Substitutions in a minibinder against 8-oxo-dGTP diphosphatase

The target is 8-oxo-dGTP diphosphatase from an unclassified Moorella.

Target sequence: MSTSDTQNPKPPTLVTAGVIFNEGKVLIAQRKKGDRLAGKWEFPGGKVEPKEKPKDCLIRELKEELGIEVEVIDIFHAFTYQYPWGKMQFIAYLARLTPASREPEAIECEDYRWVPIKDLPEYDFVPADWEIVGELLKLIAIH

Starting binder sequence: MIVEVRFENGKDYITVKFYLSDDGKKLLSFDVESSSKDPADVLQYLIGLMDKTDDSLLRKFLAKIFEYFYNKYSQ

Computed backbone of the complex, before any changes:
């Protein structure tokens, strides 16, 4: 009947995002109509599914959303964010297109763009992804 | 070189000791000491530790350790 929720804590919701560079620009995608936060921009990725490794999640999501193949290079940034519908842990991965990858295609997003880091603040990002924008801006703050 | 970071929340804690290369740019190994052996607790403590760690490189190392435990927990 009722279950004791104190006996089986669940892991945090883990979300992956890809920071993908090509020719000095980074890839961003626009959330499609019908999605939560529709029309806002994000670094493409998604929630890690049960029994899925985070890097595999990113690779799967990028194929599904944009039709691209990537090699994960390293972790770029990690942070938590509290949305009204839940607390989420993010891992943003640095990645690159594999040589066999096709150009991006807007499959499960409204649009995509290759954007110089300096221009990222001109876009209306989902709230959590401003953490990633901020980390990227540090790369060009060297004078 | 050895760097240590710690997170505490009441009686709950985690301590991570990083064993780094001489230039501090590579994580060679790590040790974790936690108030709990429950994987779900360890993941929550690592989140708290990452949130309190401002250094970008150490935060990246912590995220790698988090990924390691996450993979073990969710298998």
């Amino acid at each position: 009947m009722s279950t004791s929720d104190t006996q089986n804590p669940k892991p945090p919701t883990l979300v992956t995002a890809g920071v993908i560079f090509n020719e000095g620009k980074v890839l961003i995608a626009q959330r499609k109509k019908g999605d939560r936060l529709a029309g806002k921009w994000e670094f493409p990725g998604g929630k890690v599914e049960p029994k899925e490794k985070p890097k595999d999640c990113l690779i799967r999501e990028l194929k599904e959303e944009l039709g691209i193949e990537v090699e994960v290079i390293d972790i770029f940034h990690a942070f938590t964010y509290q949305y009204p519908w839940g607390k989420m842990q993010f891992i943003a991965y640095l990645a690159r297109l594999t040589p066999a990858s096709r150009e991006p295609e807007a499959i499960e997003c409204e649009d995509y763009r290759w954007v110089p880091i300096k221009d990222l603040p001109e876009y209306d990002f989902v709230p959590a992804d401003w953490e990633i924008v901020g980390e990227l801006l540090k790369l060009i703050a060297i004078h | 070189m050895i760097v240590e970071v710690r997170f505490e929340n009441g009686k709950d804690y985690i301590t991570v000791k990083f064993y780094l290369s001489d230039d501090g740019k590579k994580l060679l190994s790590f040790d974790v000491e936690s108030s709990s052996k429950d994987p779900a607790d360890v993941l929550q403590y690592l989140i708290g530790l990452m949130d309190k760690t401002d250094d970008s490189l150490l935060r990246k190392f912590l995220a790698k350790i988090f990924e390691y435990f996450y993979n073990k927990y969710s298998q």

All structures and binding effects described here come from computation, not from measurement.

1. A63V, in the binder's second helix, is predicted to be severely damaging. A63 rests against the target's I75, and with valine the model finds no reliable binding arrangement. The space probably fits a methyl group but not a branched side chain, which also suits a helix less well.

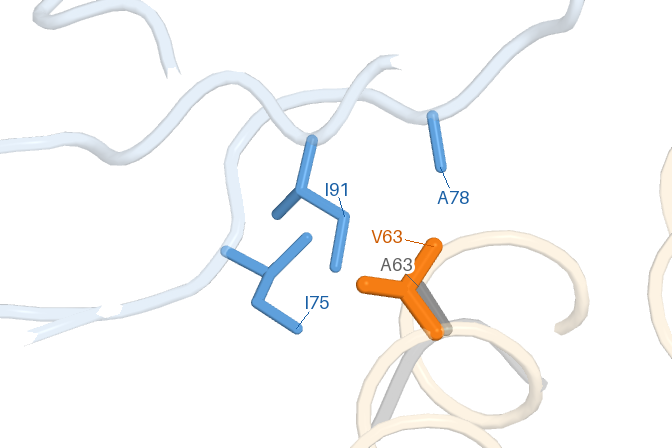
A63V overlaid on the earlier pose near I75, A78 and I91, with the old side chain gray, the new one orange and target residues blue. Each close-up shows one of several predicted models, with close polar atoms joined by dashes; the description keeps to bonds found in a majority of the models.

2. Q44Y and G48A, both in the first helix, together come out ahead in the prediction and are carried forward. Q44 only grazes the target's P12, whereas Y44 packs against it, a common pairing of aromatic ring and proline. Position 48 makes no lasting target contact either way, though alanine may steady the helix. Neither substitution can be credited alone.

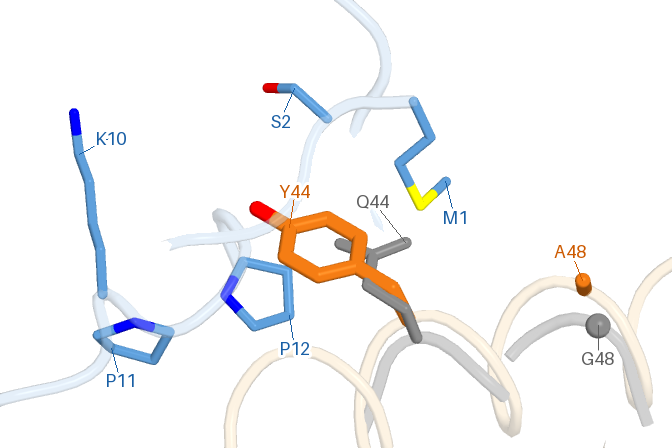
Q44Y and G48A, with target residues K10, P11 and P12.

3. With K60Y in the second helix, the binder is much less likely to bind, by the model. K60 forms a salt bridge with the target's D74. Tyrosine hydrogen-bonds to D74 instead and lies against both D74 and I75, but these contacts apparently cannot replace a flexible, positively charged side chain.

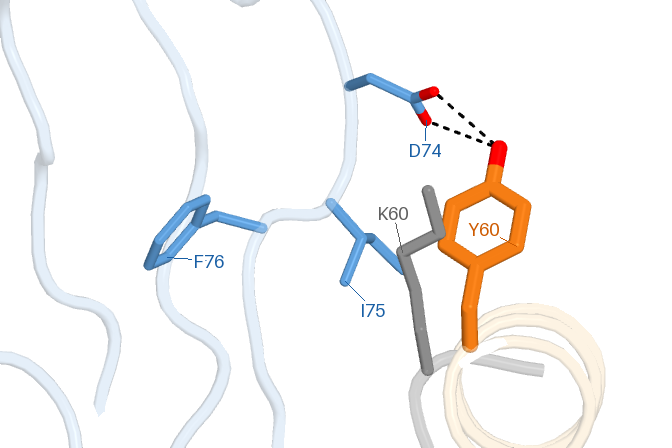
K60Y beside the target's D74, I75 and F76.

4. S74L, near the binder's C terminus, is inferior by the score. Serine brushes the target's K51, while leucine packs against its K51 and K53. Elsewhere, binder Y44 gains target P9 and binder E67 gains target K55, but binder L43, Y44 and F66 all lose P12. The shifted fit around that proline may cost more than the new contacts return.

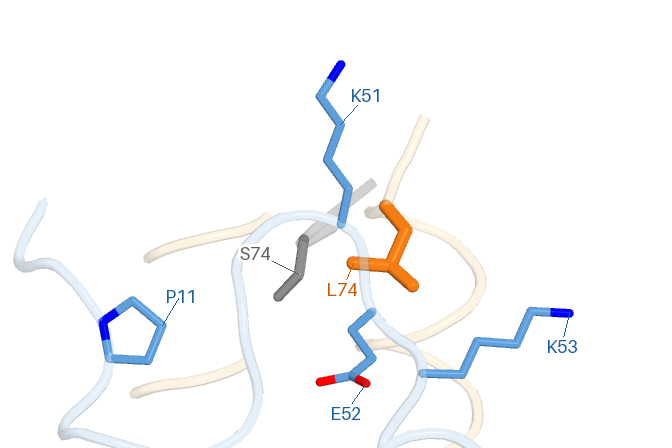
S74L with the target's K51, E52 and K53.

5. R59Y, in the second helix, falls far behind in the prediction. In the best design so far, R59 only lightly touches the target's H77, A78 and F79, yet the tyrosine candidate has no dependable pose. Such light contacts do not explain the loss, though a rigid ring may fit poorly where arginine can bend.

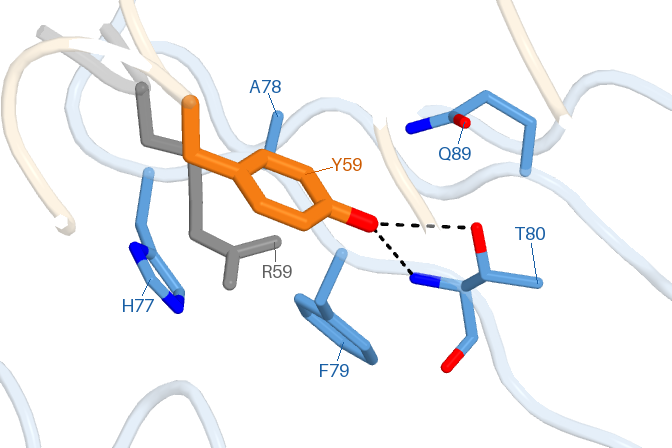
R59Y alongside target residues H77, A78 and F79.

6. The substitution A63R makes the binder far less likely to bind, by the model. Alanine's contact with the target's I75 gives way to a complex that cannot be placed with confidence. Arginine favors helices more than valine does, so crowding is the likelier shared explanation.

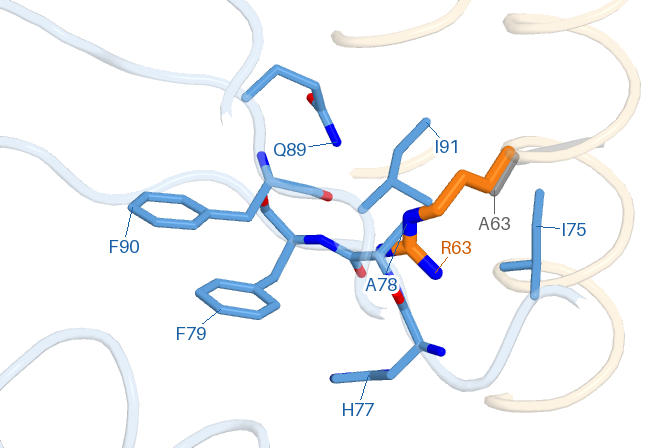
A63R laid onto the earlier pose, near the target's I75, A78 and I91.

7. I47Q, in the first helix, is predicted to be advantageous and joins Y44 and A48 in the best design so far. Isoleucine packs against the target's P12 and Q89, while glutamine lies against T80 and hydrogen-bonds to Q89. Binder Y44 also gains target N8, while binder D51 and F66 lose their packing on target T80 and I91, respectively. An amide seems to suit this polar patch better than a hydrocarbon does.

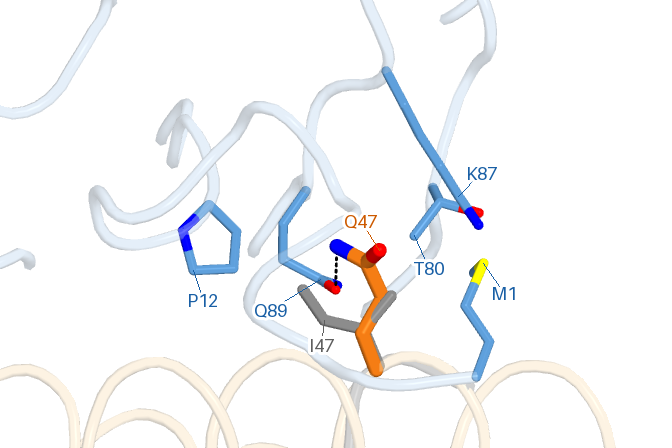
I47Q among the target's P12, T80, K87 and Q89.

8. Y70V, in the second helix, is markedly inferior by the score. The tyrosine spans the target's P11, L14, V48 and P54, and no convincing complex emerges with valine. Although hydrophobic, valine is probably too short to cover this broad nonpolar patch.

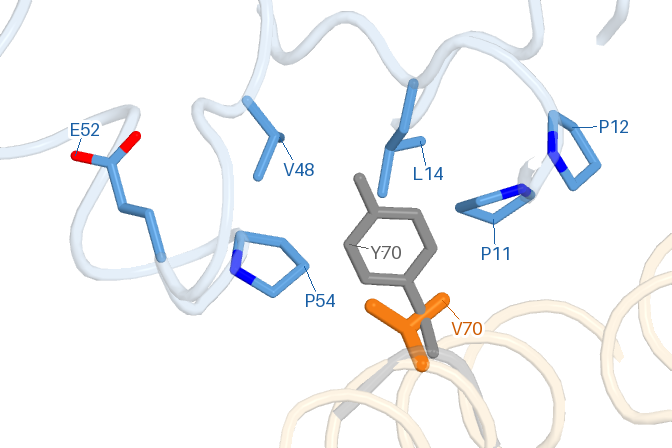
Y70V superimposed on the earlier pose, with target residues P11, L14, V48 and P54.

9. For L43A, in the first helix, the prediction is a large step backward. Leucine packs against the target's P12, and alanine keeps no stable target contact. Binder Q47 picks up P12 and binder F66 regains target I91, while Y44 loses target N8. This rearrangement apparently cannot make up for the missing leucine.

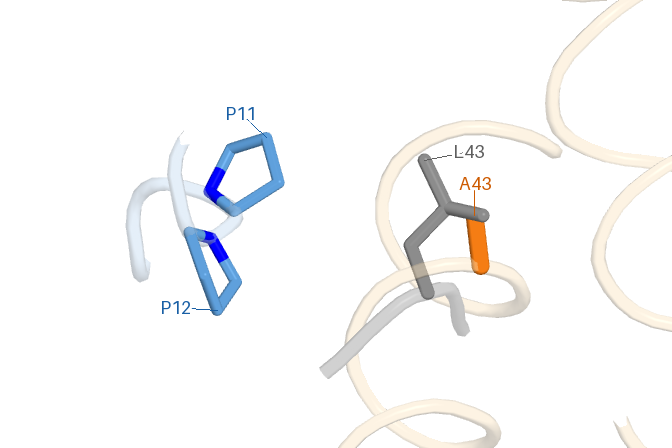
L43A next to the target's P11 and P12.

10. E67D, in the second helix, is predicted to be highly damaging. E67 hydrogen-bonds to the target's Y93, and the aspartate candidate does not settle into a credible pose. The charge is unchanged, so the likely causes are shorter reach and aspartate's weaker preference for helices.

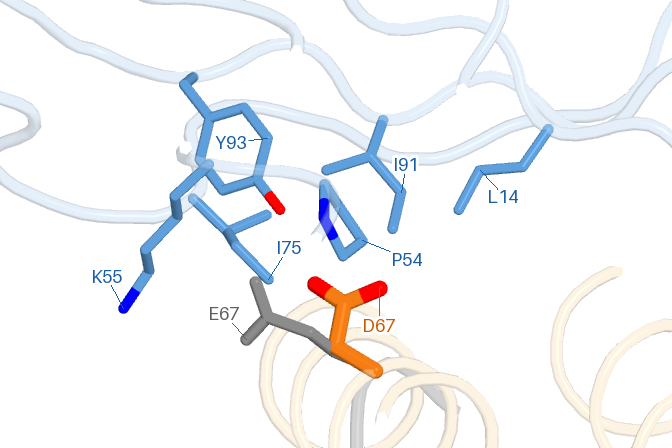
E67D placed on the earlier pose, near the target's K55, I91 and Y93.

11. A63E and Y73W, both in the second helix, together come out far behind in the prediction. Beforehand, A63 contacts the target's I75 and Y73 its P11; afterward, the binder's placement is too uncertain to assign contacts. Glutamate fits the pattern of crowding at position 63, but the effect of tryptophan cannot be separated from it.

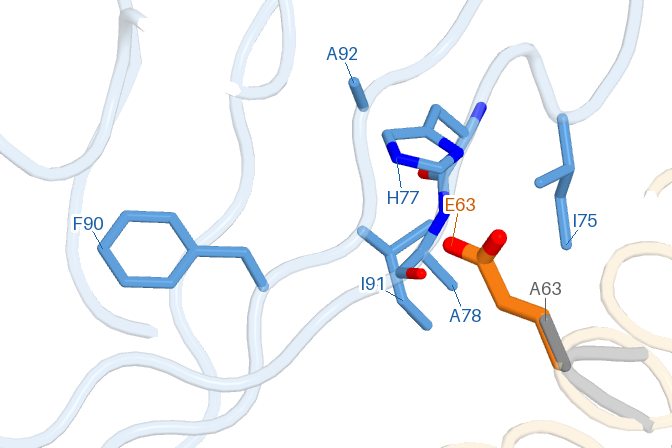
A63E overlaid on the earlier pose, with the target's I75, A78 and I91.

12. D41N in the first helix and Y73F in the second are predicted to be tolerated, scoring about level with the best design so far, which is retained. D41 has no persistent target contact, and N41 just grazes the target's P9. F73 gives up the tyrosine's packing on target P11, and binder Y44 loses target N8. Those contacts may be dispensable, unless the two substitutions offset each other.

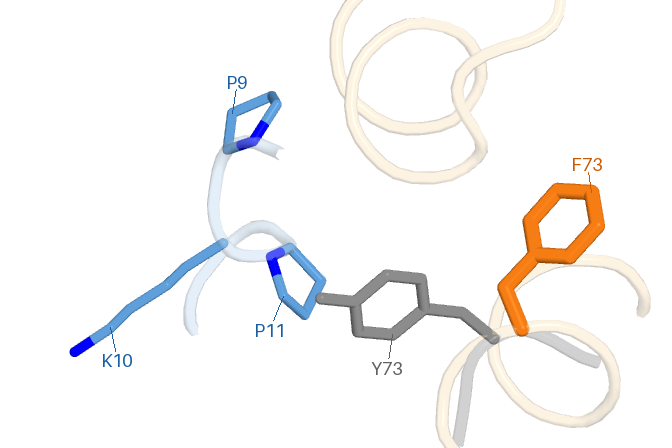
Y73F near target residues P9, K10 and P11.

13. With K60R, the binder is more likely to bind, by the model, and the substitution is carried forward. At this stage K60 packs against the target's F76, and arginine covers both I75 and F76. Binder D51 recovers its packing on target T80, while Y44 loses target N8. Unlike tyrosine, arginine keeps the positive charge, and its flat guanidinium group probably adds useful packing surface.

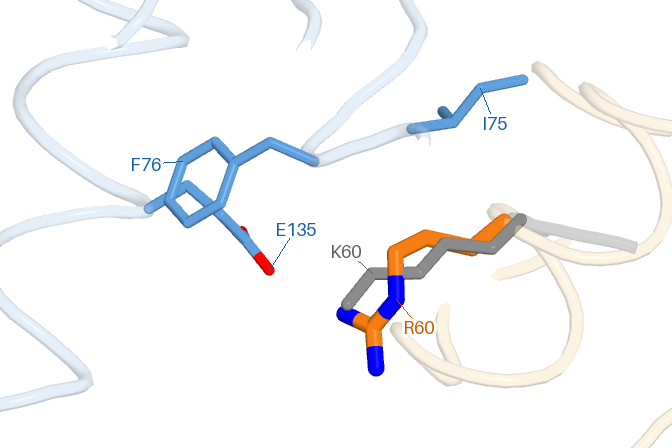
K60R with the target's I75, F76 and E135.

14. R60E proves far inferior by the score. Arginine's packing on the target's I75 and F76 is replaced by an unresolved pose. Glutamate is shorter and brings negative charge near the target's acidic D74 and E135. Together with the tyrosine result, this suggests that the position needs a long, positive side chain.

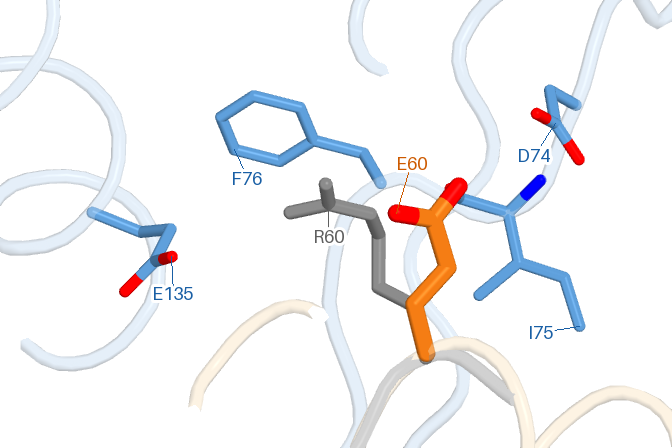
R60E laid onto the earlier pose, beside target residues D74, I75, F76 and E135.

15. M50A, in the first helix, comes out behind in the prediction. Methionine lightly touches the target's A78 and Q89, whereas alanine holds no target contact, and the neighboring binder D51 stops packing on target T80. Methionine may fill space that supports its neighbors, despite making little direct contact.

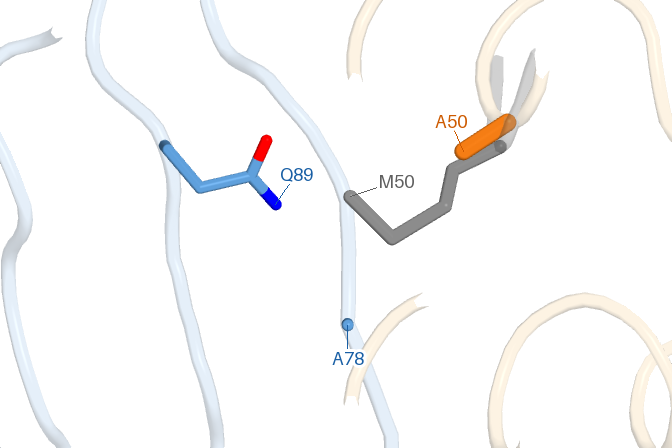
M50A with the target's A78 and Q89.

16. F66N, in the second helix, leaves the binder much less likely to bind, by the model. Phenylalanine packs against the target's L14 and Q89, while asparagine only hydrogen-bonds to Q89. Binder M50 and A63 gain target A78 and I91, respectively, but Q47 loses target T80 and R59 loses its hydrogen bond to the backbone of target A78. A small polar group appears to be a poor exchange for the ring's hydrophobic bulk.

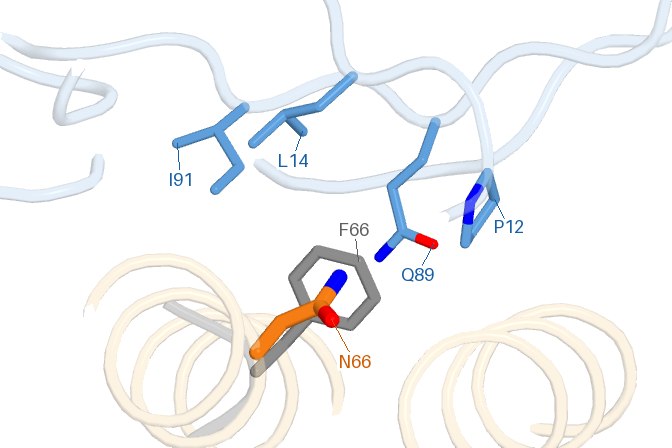
F66N among target residues P12, L14, Q89 and I91.

17. F66E is predicted to be strongly damaging. The ring's contacts with the target's L14 and Q89 give way to no trustworthy binding geometry. As with asparagine, the likely problem is lost nonpolar packing, perhaps compounded by placing a charge beside L14.

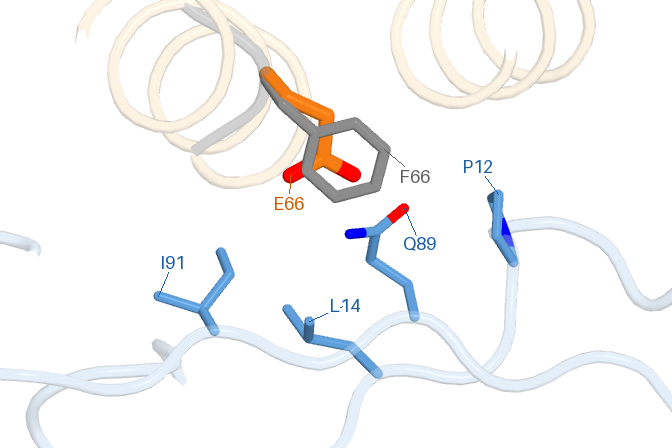
F66E superimposed on the earlier pose, near the target's P12, L14, Q89 and I91.

18. D51Q in the first helix and A63Q in the second are together greatly inferior by the score. D51 packs against and hydrogen-bonds to the target's T80 and forms a salt bridge with its K87, while A63 touches its I75. The candidate cannot be positioned reliably. Glutamine removes the charge at 51 and adds bulk at 63, and either could be responsible.

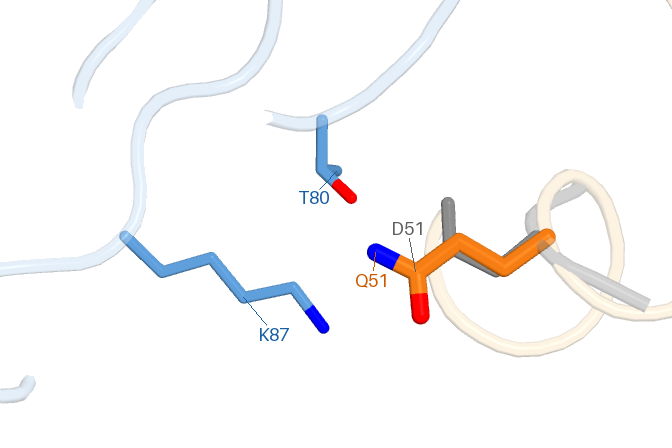
D51Q placed on the earlier pose, with the target's T80 and K87.

The best design overall is candidate 13, which carries Q44Y, I47Q, G48A and K60R. It comes out far ahead of the starting binder in the prediction, and its interface is modelled with confidence.

Final binder sequence: MIVEVRFENGKDYITVKFYLSDDGKKLLSFDVESSSKDPADVLYYLQALMDKTDDSLLRRFLAKIFEYFYNKYSQ

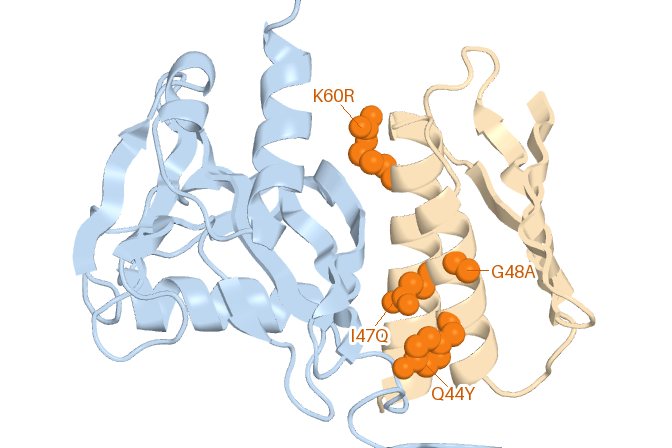
The final complex, with the target pale blue, the binder pale orange and side chains that differ from the start as orange spheres.

Against this target, the predictions favor a hydrophobic center bordered by polar contacts. Binder Y70 covers the target's P11, L14, V48 and P54, F66 sits on its L14 and Q89, and L43 meets its P12. All three appear to need large side chains with ample nonpolar surface. Y44, introduced together with A48, adds packing on P12 and a hydrogen bond to the backbone of target P9.

Around this center, the model prefers glutamine at binder position 47, bonding to target Q89, and arginine at 60, lying on target I75 and F76. It also favors keeping E67, which reaches target Y93 and K55, R59, which bonds to the backbone of target A78, and M50. The final model further pairs binder D51 with target T80 and K87, D38 with target K10, S56 with target E135, and K64 with target D74, although none of these is tested alone.

Binder position 63, against the target's I75, is best left small, since every larger replacement fares far worse in the prediction, alone or paired. The predictions also argue against tyrosine at 59 or 60, glutamate at 60, shorter side chains at 43, 50, 67 or 70, polar ones at 66, and leucine at 74.